Antibody Fv variants against small ribosomal subunit protein bS6

The binder, an antibody Fv, covers the strands of small ribosomal subunit protein bS6 from Deferribacterales, a surface that mixes hydrophobic and charged side chains. It also reaches the adjoining loops and the lysine- and glutamate-rich C-terminal tail. All structures and binding outcomes here are computed predictions, not measurements.

Target sequence: MRVYETLFIVKPDLSQEDANKVFEQFKELIVKHNGKILHEEVWGKKTLAYKIQKFSEGYYFLINFEAEADFPKELERRFRLNESVIRFIVIKIDGKKFKLRNQPKKEETTPEEPKETVEEAKNEE

Starting design: VH: QVQLVQSGAEVKKPGSSVKVSCKASGGNFSYYAYHWVRQAPGQGLEYLGYIMLLLGLINYNEKFKGRVTITADKSTSTAYMELSSLRSEDTAVYYCARGGSTSLTGSILYWGQGTMVTVSS VL: DVVMTQSPLSLPVTLGQPASISCRSSQSLLQSEYFVYLYWFQQRPGQSPRRLIYKVSNRDSGVPDRFSGSGSGTDFTLKISRVEAEDVGVYYCMQGLKAPLTFGQGTKLEIK

The predicted pose of the binder on its target:
């Protein structure tokens, strides 16, 4: 299981309710493939910095989730097939757990080079 | 190697505008958020906003709404920050900065050299 | 906006002695067990800021191991185990949870 973040944009000519249905479809897709939703955000309809597919607005949705390493490809494939999704990104996140002040720390000197893809293989991010 | 090279120092009159550029290299320009932060002389860091082209995202600090415009040009890999209706209190070093990854939950990692903007009569 | 409050604002330290800087946020920066959006920056005199620590406790590449970070959802600490002359500068905490990103006021570290 690895930790991922996806942010995707739903076209603005849907109602908020229909955009939320698209959001629910993708959350269910993650769960159906043995993923776990860690966090979700609904940003609502936002003005875009530039036009995407002729639209000047879009509904933004963010999901942080755990999934098997082969699932992100399927998620991206499903985004491409959905006519309501006008843009998306799926990013692998460094899955190191937060260490609280009162929690034991065994591997504090772990190398700064986590095993991520090239587009994610920067320091923390 | 990531580099952010900013335009040179500027001296402006109150009521005018300034546009600072930030040319980025190292990585796909559209995939990162480019942030703007300023620092008045002897003062702390103050956030202005960001742009990320891949996701069409733009965000402004409410404190500066109506005065700050952040744009970017993919073809030149350059981000811009324009501040209008300048006041003497806007005298500061203006920094551009980039995250370490394409994640929006990532923080600022790489900083430009800063651009001094002086607003005086 | 999330308010970040640092203390002390001025920190004179004898070379070789430890230093500790506190940062408190007005709301929790812990989103889940994986996502804590607290960062530390160092600004040496006349330079751009440099990130030292990301996500509370992780040192960036090239940061000496005398720097360490710790904390919980609202209360965070940067420690320097043995202060060296090159550590002079201003230290800022920053939250990355919610836009606008916000910084603490800064802590000026000086050698006395």
């Amino acid at each position: 299981m690895r930790v991922y973040e996806t942010l995707f944009i739903v076209k603005p000519d849907l109602s908020q309710e229909d955009a939320n249905k698209v959001f629910e479809q993708f959350k269910e897709l993650i769960v159906k493939h043995n993923g776990k939703i860690l966090h979700e955000e609904v940003w609502g309809k936002k003005t875009l910095a530039y036009k995407i597919q002729k639209f000047s607005e879009g509904y933004y949705f963010l999901i942080n989730f755990e999934a098997e390493a082969d699932f992100p490809k399927e998620l991206e494939r499903r985004f491409r097939l959905n006519e309501s999704v006008i843009r998306f990104i799926v990013i692998k996140i460094d899955g190191k757990k937060f260490k609280l002040r009162n929690q034991p720390k065994k591997e504090e000197t772990t190398p700064e080079e986590p095993k991520e893809t090239v587009e994610e293989a920067k320091n923390e991010e | 190697q990531v580099q952010l090279v900013q335009s040179g120092a500027e001296v402006k009159k109150p009521g005018s505008s300034v546009k600072v550029s930030c040319k980025a290299s190292g990585g796909n320009f559209s995939y990162y958020a480019y942030h703007w932060v300023r620092q008045a002389p002897g003062q702390g860091l103050e956030y202005l906003g960001y742009i990320m082209l891949l996701l069409g995202l733009i965000n402004y600090n409410e404190k500066f709404k109506g005065r700050v415009t952040i744009t970017a040009d993919k073809s030149t890999s350059t981000a811009y920050m324009e501040l209008s209706s300048l006041r003497s209190e806007d005298t500061a070093v203006y920094y551009c900065a980039r995250g370490g990854s394409t994640s929006l939950t990532g923080s600022i990692l790489y900083w430009g050299q800063g651009t001094m903007v002086t607003v005086s009569s | 906006d999330v308010v970040m409050t640092q203390s002390p604002l001025s920190l004179p330290v004898t070379l070789g002695q430890p230093a500790s800087i506190s940062c408190r946020s007005s709301q929790s920066l812990l989103q889940s067990e994986y996502f804590v959006y607290l960062y530390w920056f160092q600004q040496r005199p006349g330079q751009s800021p440099r990130r030292l620590i990301y996500k509370v406790s992780n040192r960036d590449s090239g940061v000496p191991d005398r720097f360490s970070g710790s904390g919980s959802g609202t209360d965070f600490t940067l420690k320097i185990s043995r202060v060296e002359a090159e550590d002079v500068g201003v230290y800022y905490c920053m939250q990355g949870l919610k836009a606008p990103l916000t910084f603490g006021q800064g802590t000026k570290l000086e050698i006395k």

H: and L: mark the binder's heavy and light chains, numbered sequentially rather than by an antibody scheme. Residues without a prefix belong to the target. At the start, the leucines of CDR-H2 lie against Leu7, Trp43, Tyr50, Tyr60 and Ile89, while CDR-L1 spans Val3, Leu38, His39, Lys97 and Phe98. Each step is made from and compared with the parent, the best design so far.

Step 1. L:Glu33Asp shortens a CDR-L1 glutamate that rests against Lys97, forms a salt bridge with it and shares a backbone hydrogen bond with Phe98. The variant is expected to be a far weaker binder and is set aside. Its placement on the target is too uncertain to read new contacts. Since the charge is unchanged, the likely problem is the shorter reach to Lys97 or an altered loop shape.

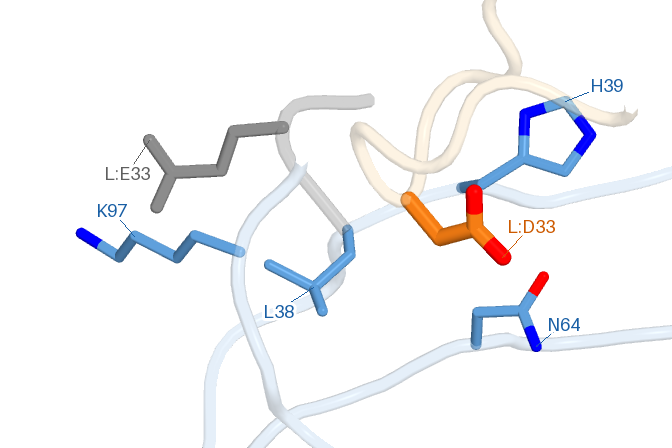
L:Glu33Asp is overlaid on the parent's pose near Leu38, His39 and Lys97, with the old side chain gray, the new one orange and target residues blue. These views use one predicted model apiece and draw its polar contacts as dashes; the text counts only contacts that most of the models share.

Step 2. L:Phe35Val replaces a CDR-L1 ring that sits against Asn64 and Ile93. This is predicted to be damaging, so the parent stays. Valine finds no lasting contact, the binder shifts, and the L:Glu33 salt bridge to Lys97, the L:Tyr34 contact with Val3 and the H:Ser103 hydrogen bond to Glu5 disappear. A small branched side chain probably cannot fill the space the ring occupies.

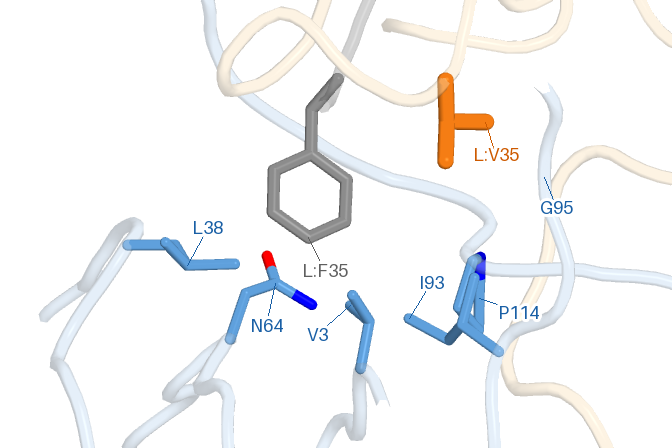
L:Phe35Val is shown with Val3, Leu38, Asn64 and Ile93.

Step 3. H:Ser107Thr is paired with L:Glu33Asp. The CDR-H3 serine hydrogen-bonds to Glu125 through its backbone, and the glutamate holds Lys97 and Phe98. The pair is predicted to be severely damaging, and neither is kept. Again no reliable pose emerges. The aspartate alone suffices for such a loss in step 1, so the threonine's effect is unknown.

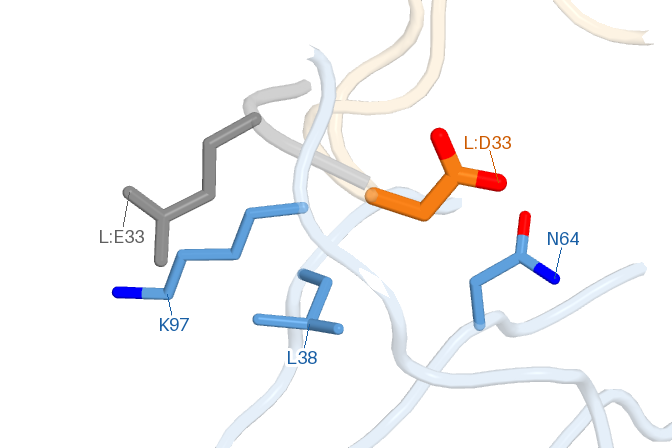
L:Glu33Asp is overlaid on the parent's pose beside Leu38, Asn64 and Lys97.

Step 4. L:Gln31Ser trims a CDR-L1 glutamine that leans on His39 and hydrogen-bonds to both His39 and Glu41. A weaker binder is expected, and glutamine stays. Serine keeps the His39 contacts but loses Glu41, and in the shifted pose L:Glu33 gives up its bonds to Lys97 and Phe98. The longer amide probably steadies the loop by bridging both strand residues.

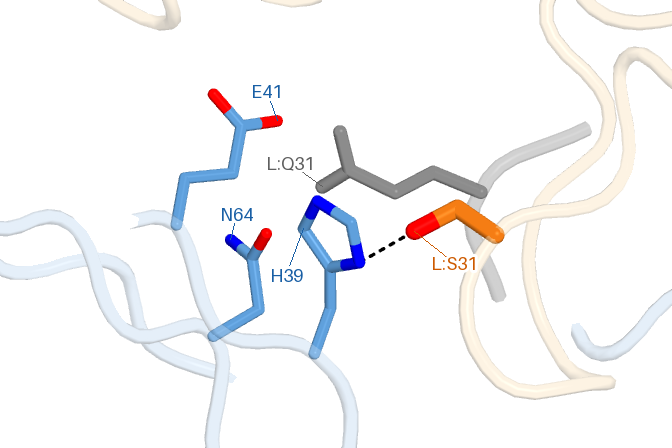
L:Gln31Ser appears with His39, Glu41 and Asn64.

Step 5. H:Ile58Thr puts a smaller, polar side chain where CDR-H2 meets Ala49. The substitution is predicted to be tolerated but brings no gain, so it is not carried forward. Threonine only grazes Ala49, while H:Thr105 gains a hydrogen bond to Glu5. Either the isoleucine contact matters little or the new bond offsets its loss.

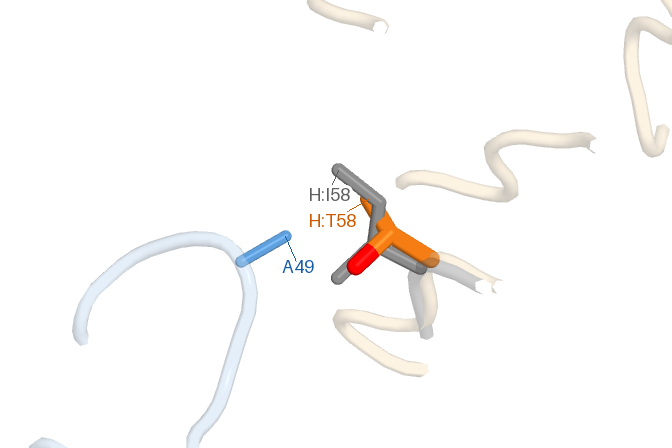
H:Ile58Thr is shown next to Ala49.

Step 6. H:Gly106Ser adds a side chain to a CDR-H3 glycine that just brushes Glu125. Predicted binding is about the same, and the parent is retained. Serine has no consistent target partner, although the pose moves and H:Leu104 reaches Leu7. The hydroxyl appears to add nothing useful.

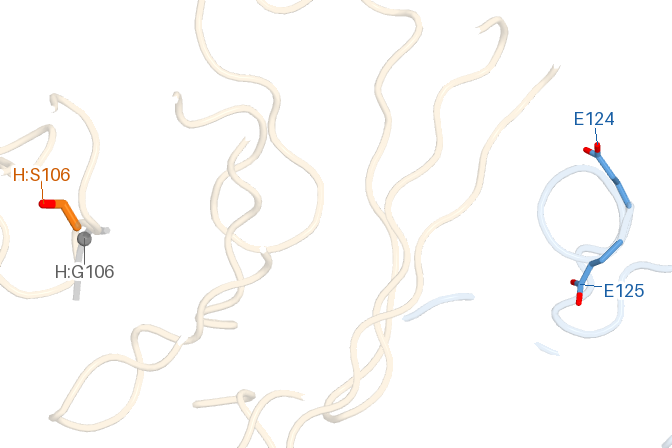
H:Gly106Ser is drawn with Glu124 and Glu125.

Step 7. H:Gly106Ile places a bulky hydrophobe at the same glycine beside Glu125. It is predicted to be tolerated, again without replacing the parent. Isoleucine makes no stable target contact, and H:Leu104 leaves Trp43 as the binder shifts. With three such different residues faring alike, this position probably contributes little to the interface.

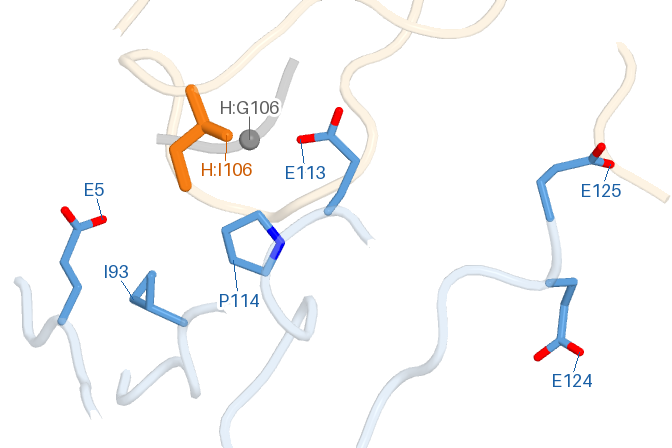
H:Gly106Ile is shown with Glu5, Ile93, Pro114 and Glu125.

Step 8. L:Tyr54Arg changes a framework tyrosine in marginal contact with Asp94. The variant is expected to be neither a stronger nor a weaker binder, so tyrosine remains. Arginine lies against Glu125 without forming a salt bridge, which suggests that simply bringing positive charge near the acidic tail is not enough.

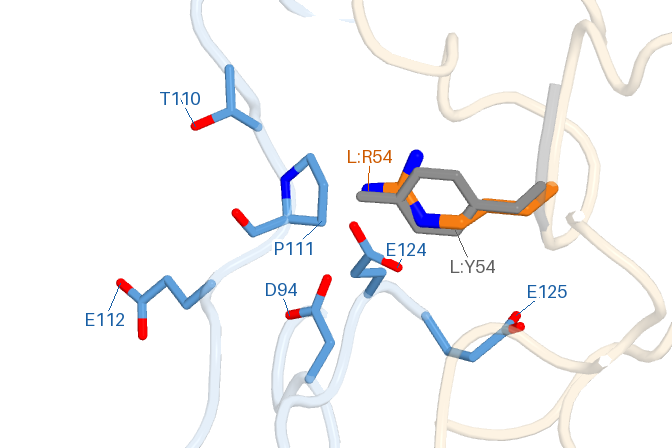
L:Tyr54Arg appears with Asp94, Glu112, Glu124 and Glu125.

Step 9. H:Gly56Ala adds a methyl group to a CDR-H2 glycine whose backbone hydrogen-bonds to Tyr60 and to the backbone of Ala49. This is predicted to be advantageous, and the variant becomes the parent. Alanine keeps both bonds and nestles against Leu48, Tyr50 and Ile52. As the pose adjusts, H:Thr105 bonds to Glu5 and H:Leu104 leaves Trp43. The methyl likely fills a small hydrophobic hollow in the target loop without disturbing the backbone pairing.

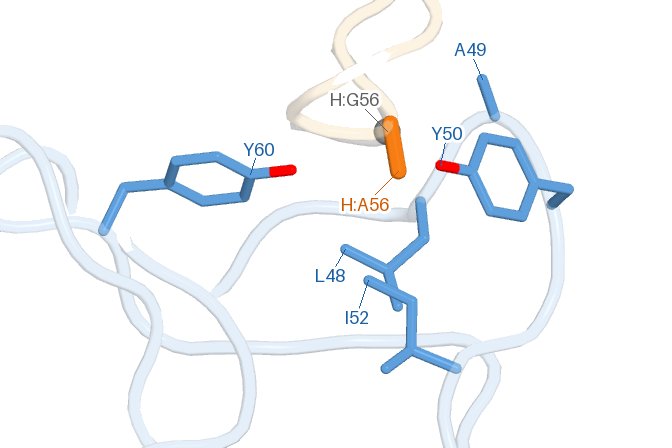
H:Gly56Ala is shown among Leu48, Ala49, Tyr50, Ile52 and Tyr60.

Step 10. H:Tyr31Phe removes the hydroxyl from a CDR-H1 tyrosine with no persistent target contact. The predicted effect is neutral, and the parent stands. Phenylalanine only skims Glu116, and the shifted pose loses the H:Thr105 bond to Glu5. The hydroxyl seems dispensable at this edge of the interface.

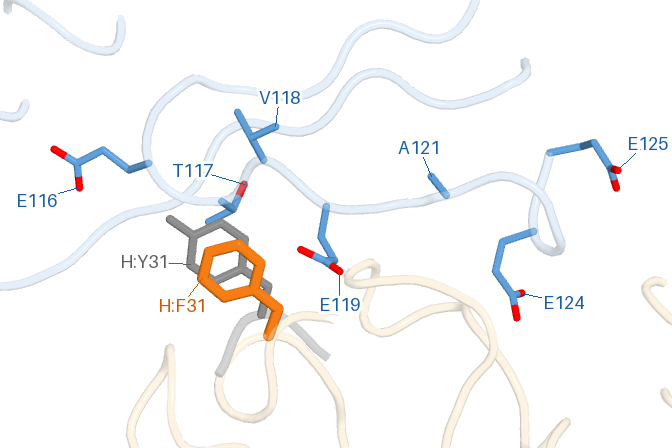
H:Tyr31Phe is drawn with Glu116, Glu119 and Ala121.

Step 11. L:Phe35Tyr and L:Val56Gly come together. In this parent the phenylalanine touches Val3, Leu38, Asn64 and Ile93, and the CDR-L2 valine sits against Phe98. The variant is expected to be a stronger binder, and both substitutions are carried forward. Tyrosine contacts Val3, Ile93, Lys96 and Lys97, while glycine hardly reaches Phe98. In the new pose L:Ser57 meets Phe98, L:Asn58 meets Gly95, and L:Tyr34 takes over the backbone bond to Phe98 from L:Glu33, though H:Ala56 loses Ile52. The target's Gly95 to Phe98 segment may fit the light chain more closely, but neither substitution can be credited alone.

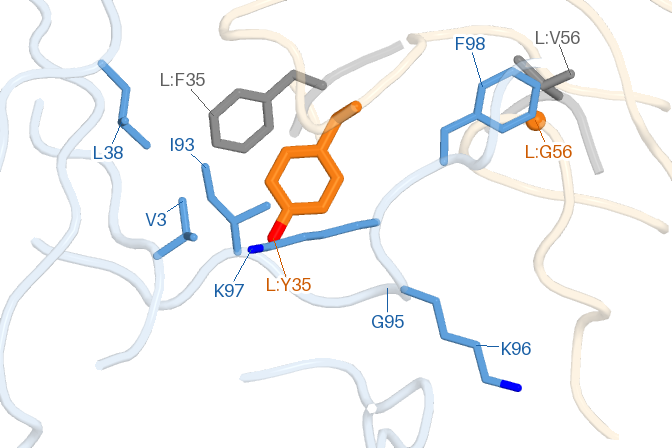
L:Phe35Tyr and L:Val56Gly are shown with Val3, Ile93, Lys96, Lys97 and Phe98.

Step 12. H:Thr102Asp replaces a CDR-H3 threonine that lightly touches Ile89, Ile91, Val118 and Glu119. The substitution is predicted to be advantageous and joins the parent. Aspartate lies against Asp94, a meeting of like charges that does not itself explain the gain. Elsewhere H:Met52 reaches Ile89 and H:Leu55 adds Ile9 and Arg87, while L:Tyr34 loses Val3, Leu38 and its hydrogen bond to Glu66. The benefit may be indirect, through closer seating of CDR-H2 on the strands.

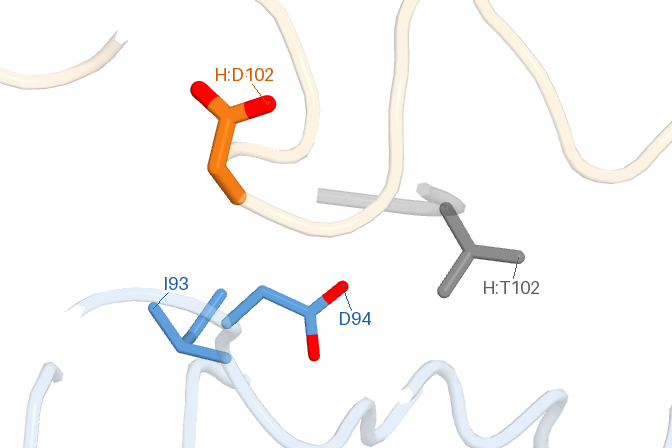
H:Thr102Asp appears beside Ile93 and Asp94, with the earlier binder overlaid on the variant's pose.

Step 13. H:Tyr31Arg is combined with L:Tyr35Phe. The heavy-chain tyrosine now rests on Ala121, and the light-chain one on Val3, Lys96 and Lys97. Together they are predicted to be tolerated, with no gain, and neither is adopted. Arginine touches Ile89 and forms a salt bridge with Glu120, while phenylalanine keeps Val3 and Lys97 and trades Lys96 for Leu38. Either ring may suit this CDR-L1 site, and a salt bridge to a probably mobile tail may be worth little, although opposing effects could also cancel.

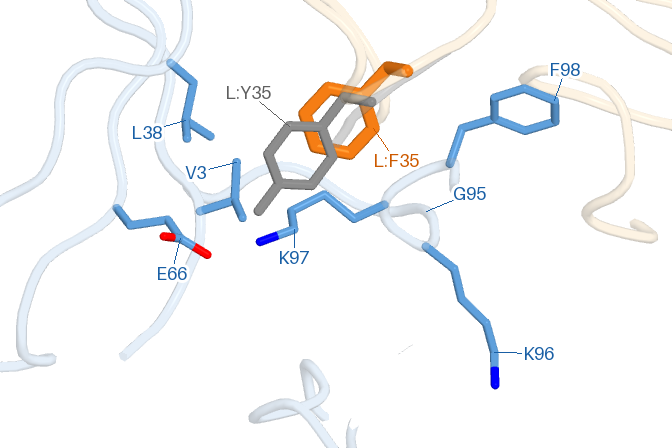
L:Tyr35Phe is shown with Val3, Leu38, Lys96 and Lys97.

Step 14. H:Ser101Trp is paired with L:Arg59Ser. The CDR-H3 serine shares a backbone hydrogen bond with Asp94 and touches Thr117, whereas the CDR-L2 arginine has no regular target partner. The variant is expected to be a weaker binder and is dropped. Tryptophan lies along Pro111 to Pro114 without the Asp94 bond, and L:Ser59 stays clear of the target. The shifted pose restores the L:Glu33 salt bridge to Lys97 but separates H:Met52 from Ile89 and H:Asp102 from Asp94, and breaks the L:Tyr34 bond to Phe98. The bulky indole plausibly displaces CDR-H3, though its effect is not isolated.

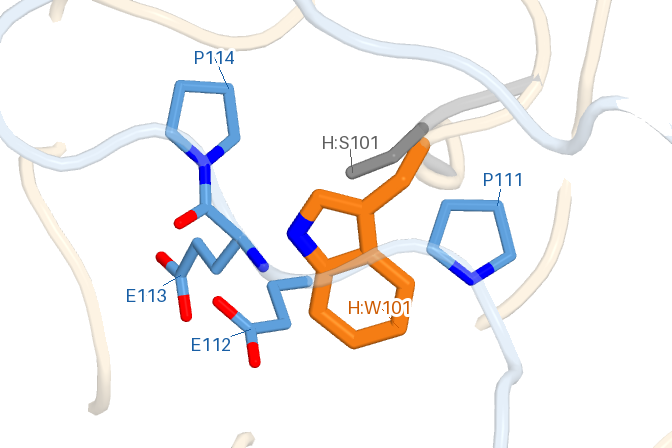
H:Ser101Trp appears with Pro111, Glu112, Glu113 and Pro114, with the earlier binder overlaid on the variant's pose.

The best design overall is that of step 12, carrying H:Gly56Ala, H:Thr102Asp, L:Phe35Tyr and L:Val56Gly. It is expected to be a far stronger binder than the start, and its interface is predicted with confidence.

Final design: VH: QVQLVQSGAEVKKPGSSVKVSCKASGGNFSYYAYHWVRQAPGQGLEYLGYIMLLLALINYNEKFKGRVTITADKSTSTAYMELSSLRSEDTAVYYCARGGSDSLTGSILYWGQGTMVTVSS VL: DVVMTQSPLSLPVTLGQPASISCRSSQSLLQSEYYVYLYWFQQRPGQSPRRLIYKGSNRDSGVPDRFSGSGSGTDFTLKISRVEAEDVGVYYCMQGLKAPLTFGQGTKLEIK

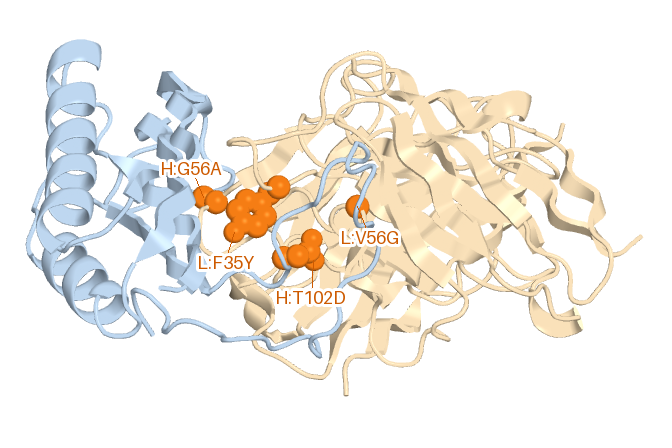
The whole final complex is shown with the target pale blue, the binder pale orange and the side chains that differ from the start as orange spheres.

Against this target, the predictions favor a hydrophobic CDR-H2, from H:Met52 to H:Leu57, covering Leu7, Ile9, Trp43, Tyr50 and Ile89, with H:Leu104 alongside on the strands. At H:56 they prefer alanine to glycine, adding contact with Leu48 and Tyr50 while keeping the backbone bonds. In CDR-H3 they favor aspartate over threonine at H:102, next to the small H:Ser101 that pairs with the Asp94 backbone.

On the light chain, the predictions favor glutamine at L:31 against His39, glutamate at L:33, an aromatic ring at L:35 and a backbone bond from CDR-L1 to Phe98. Glycine at L:56 is supported only together with tyrosine at L:35. They argue against shortening L:31, L:33 or L:35 and, less certainly, against tryptophan at H:101. The substitutions at H:31, H:58, H:106 and L:54, mostly facing the acidic tail, offer no predicted gain.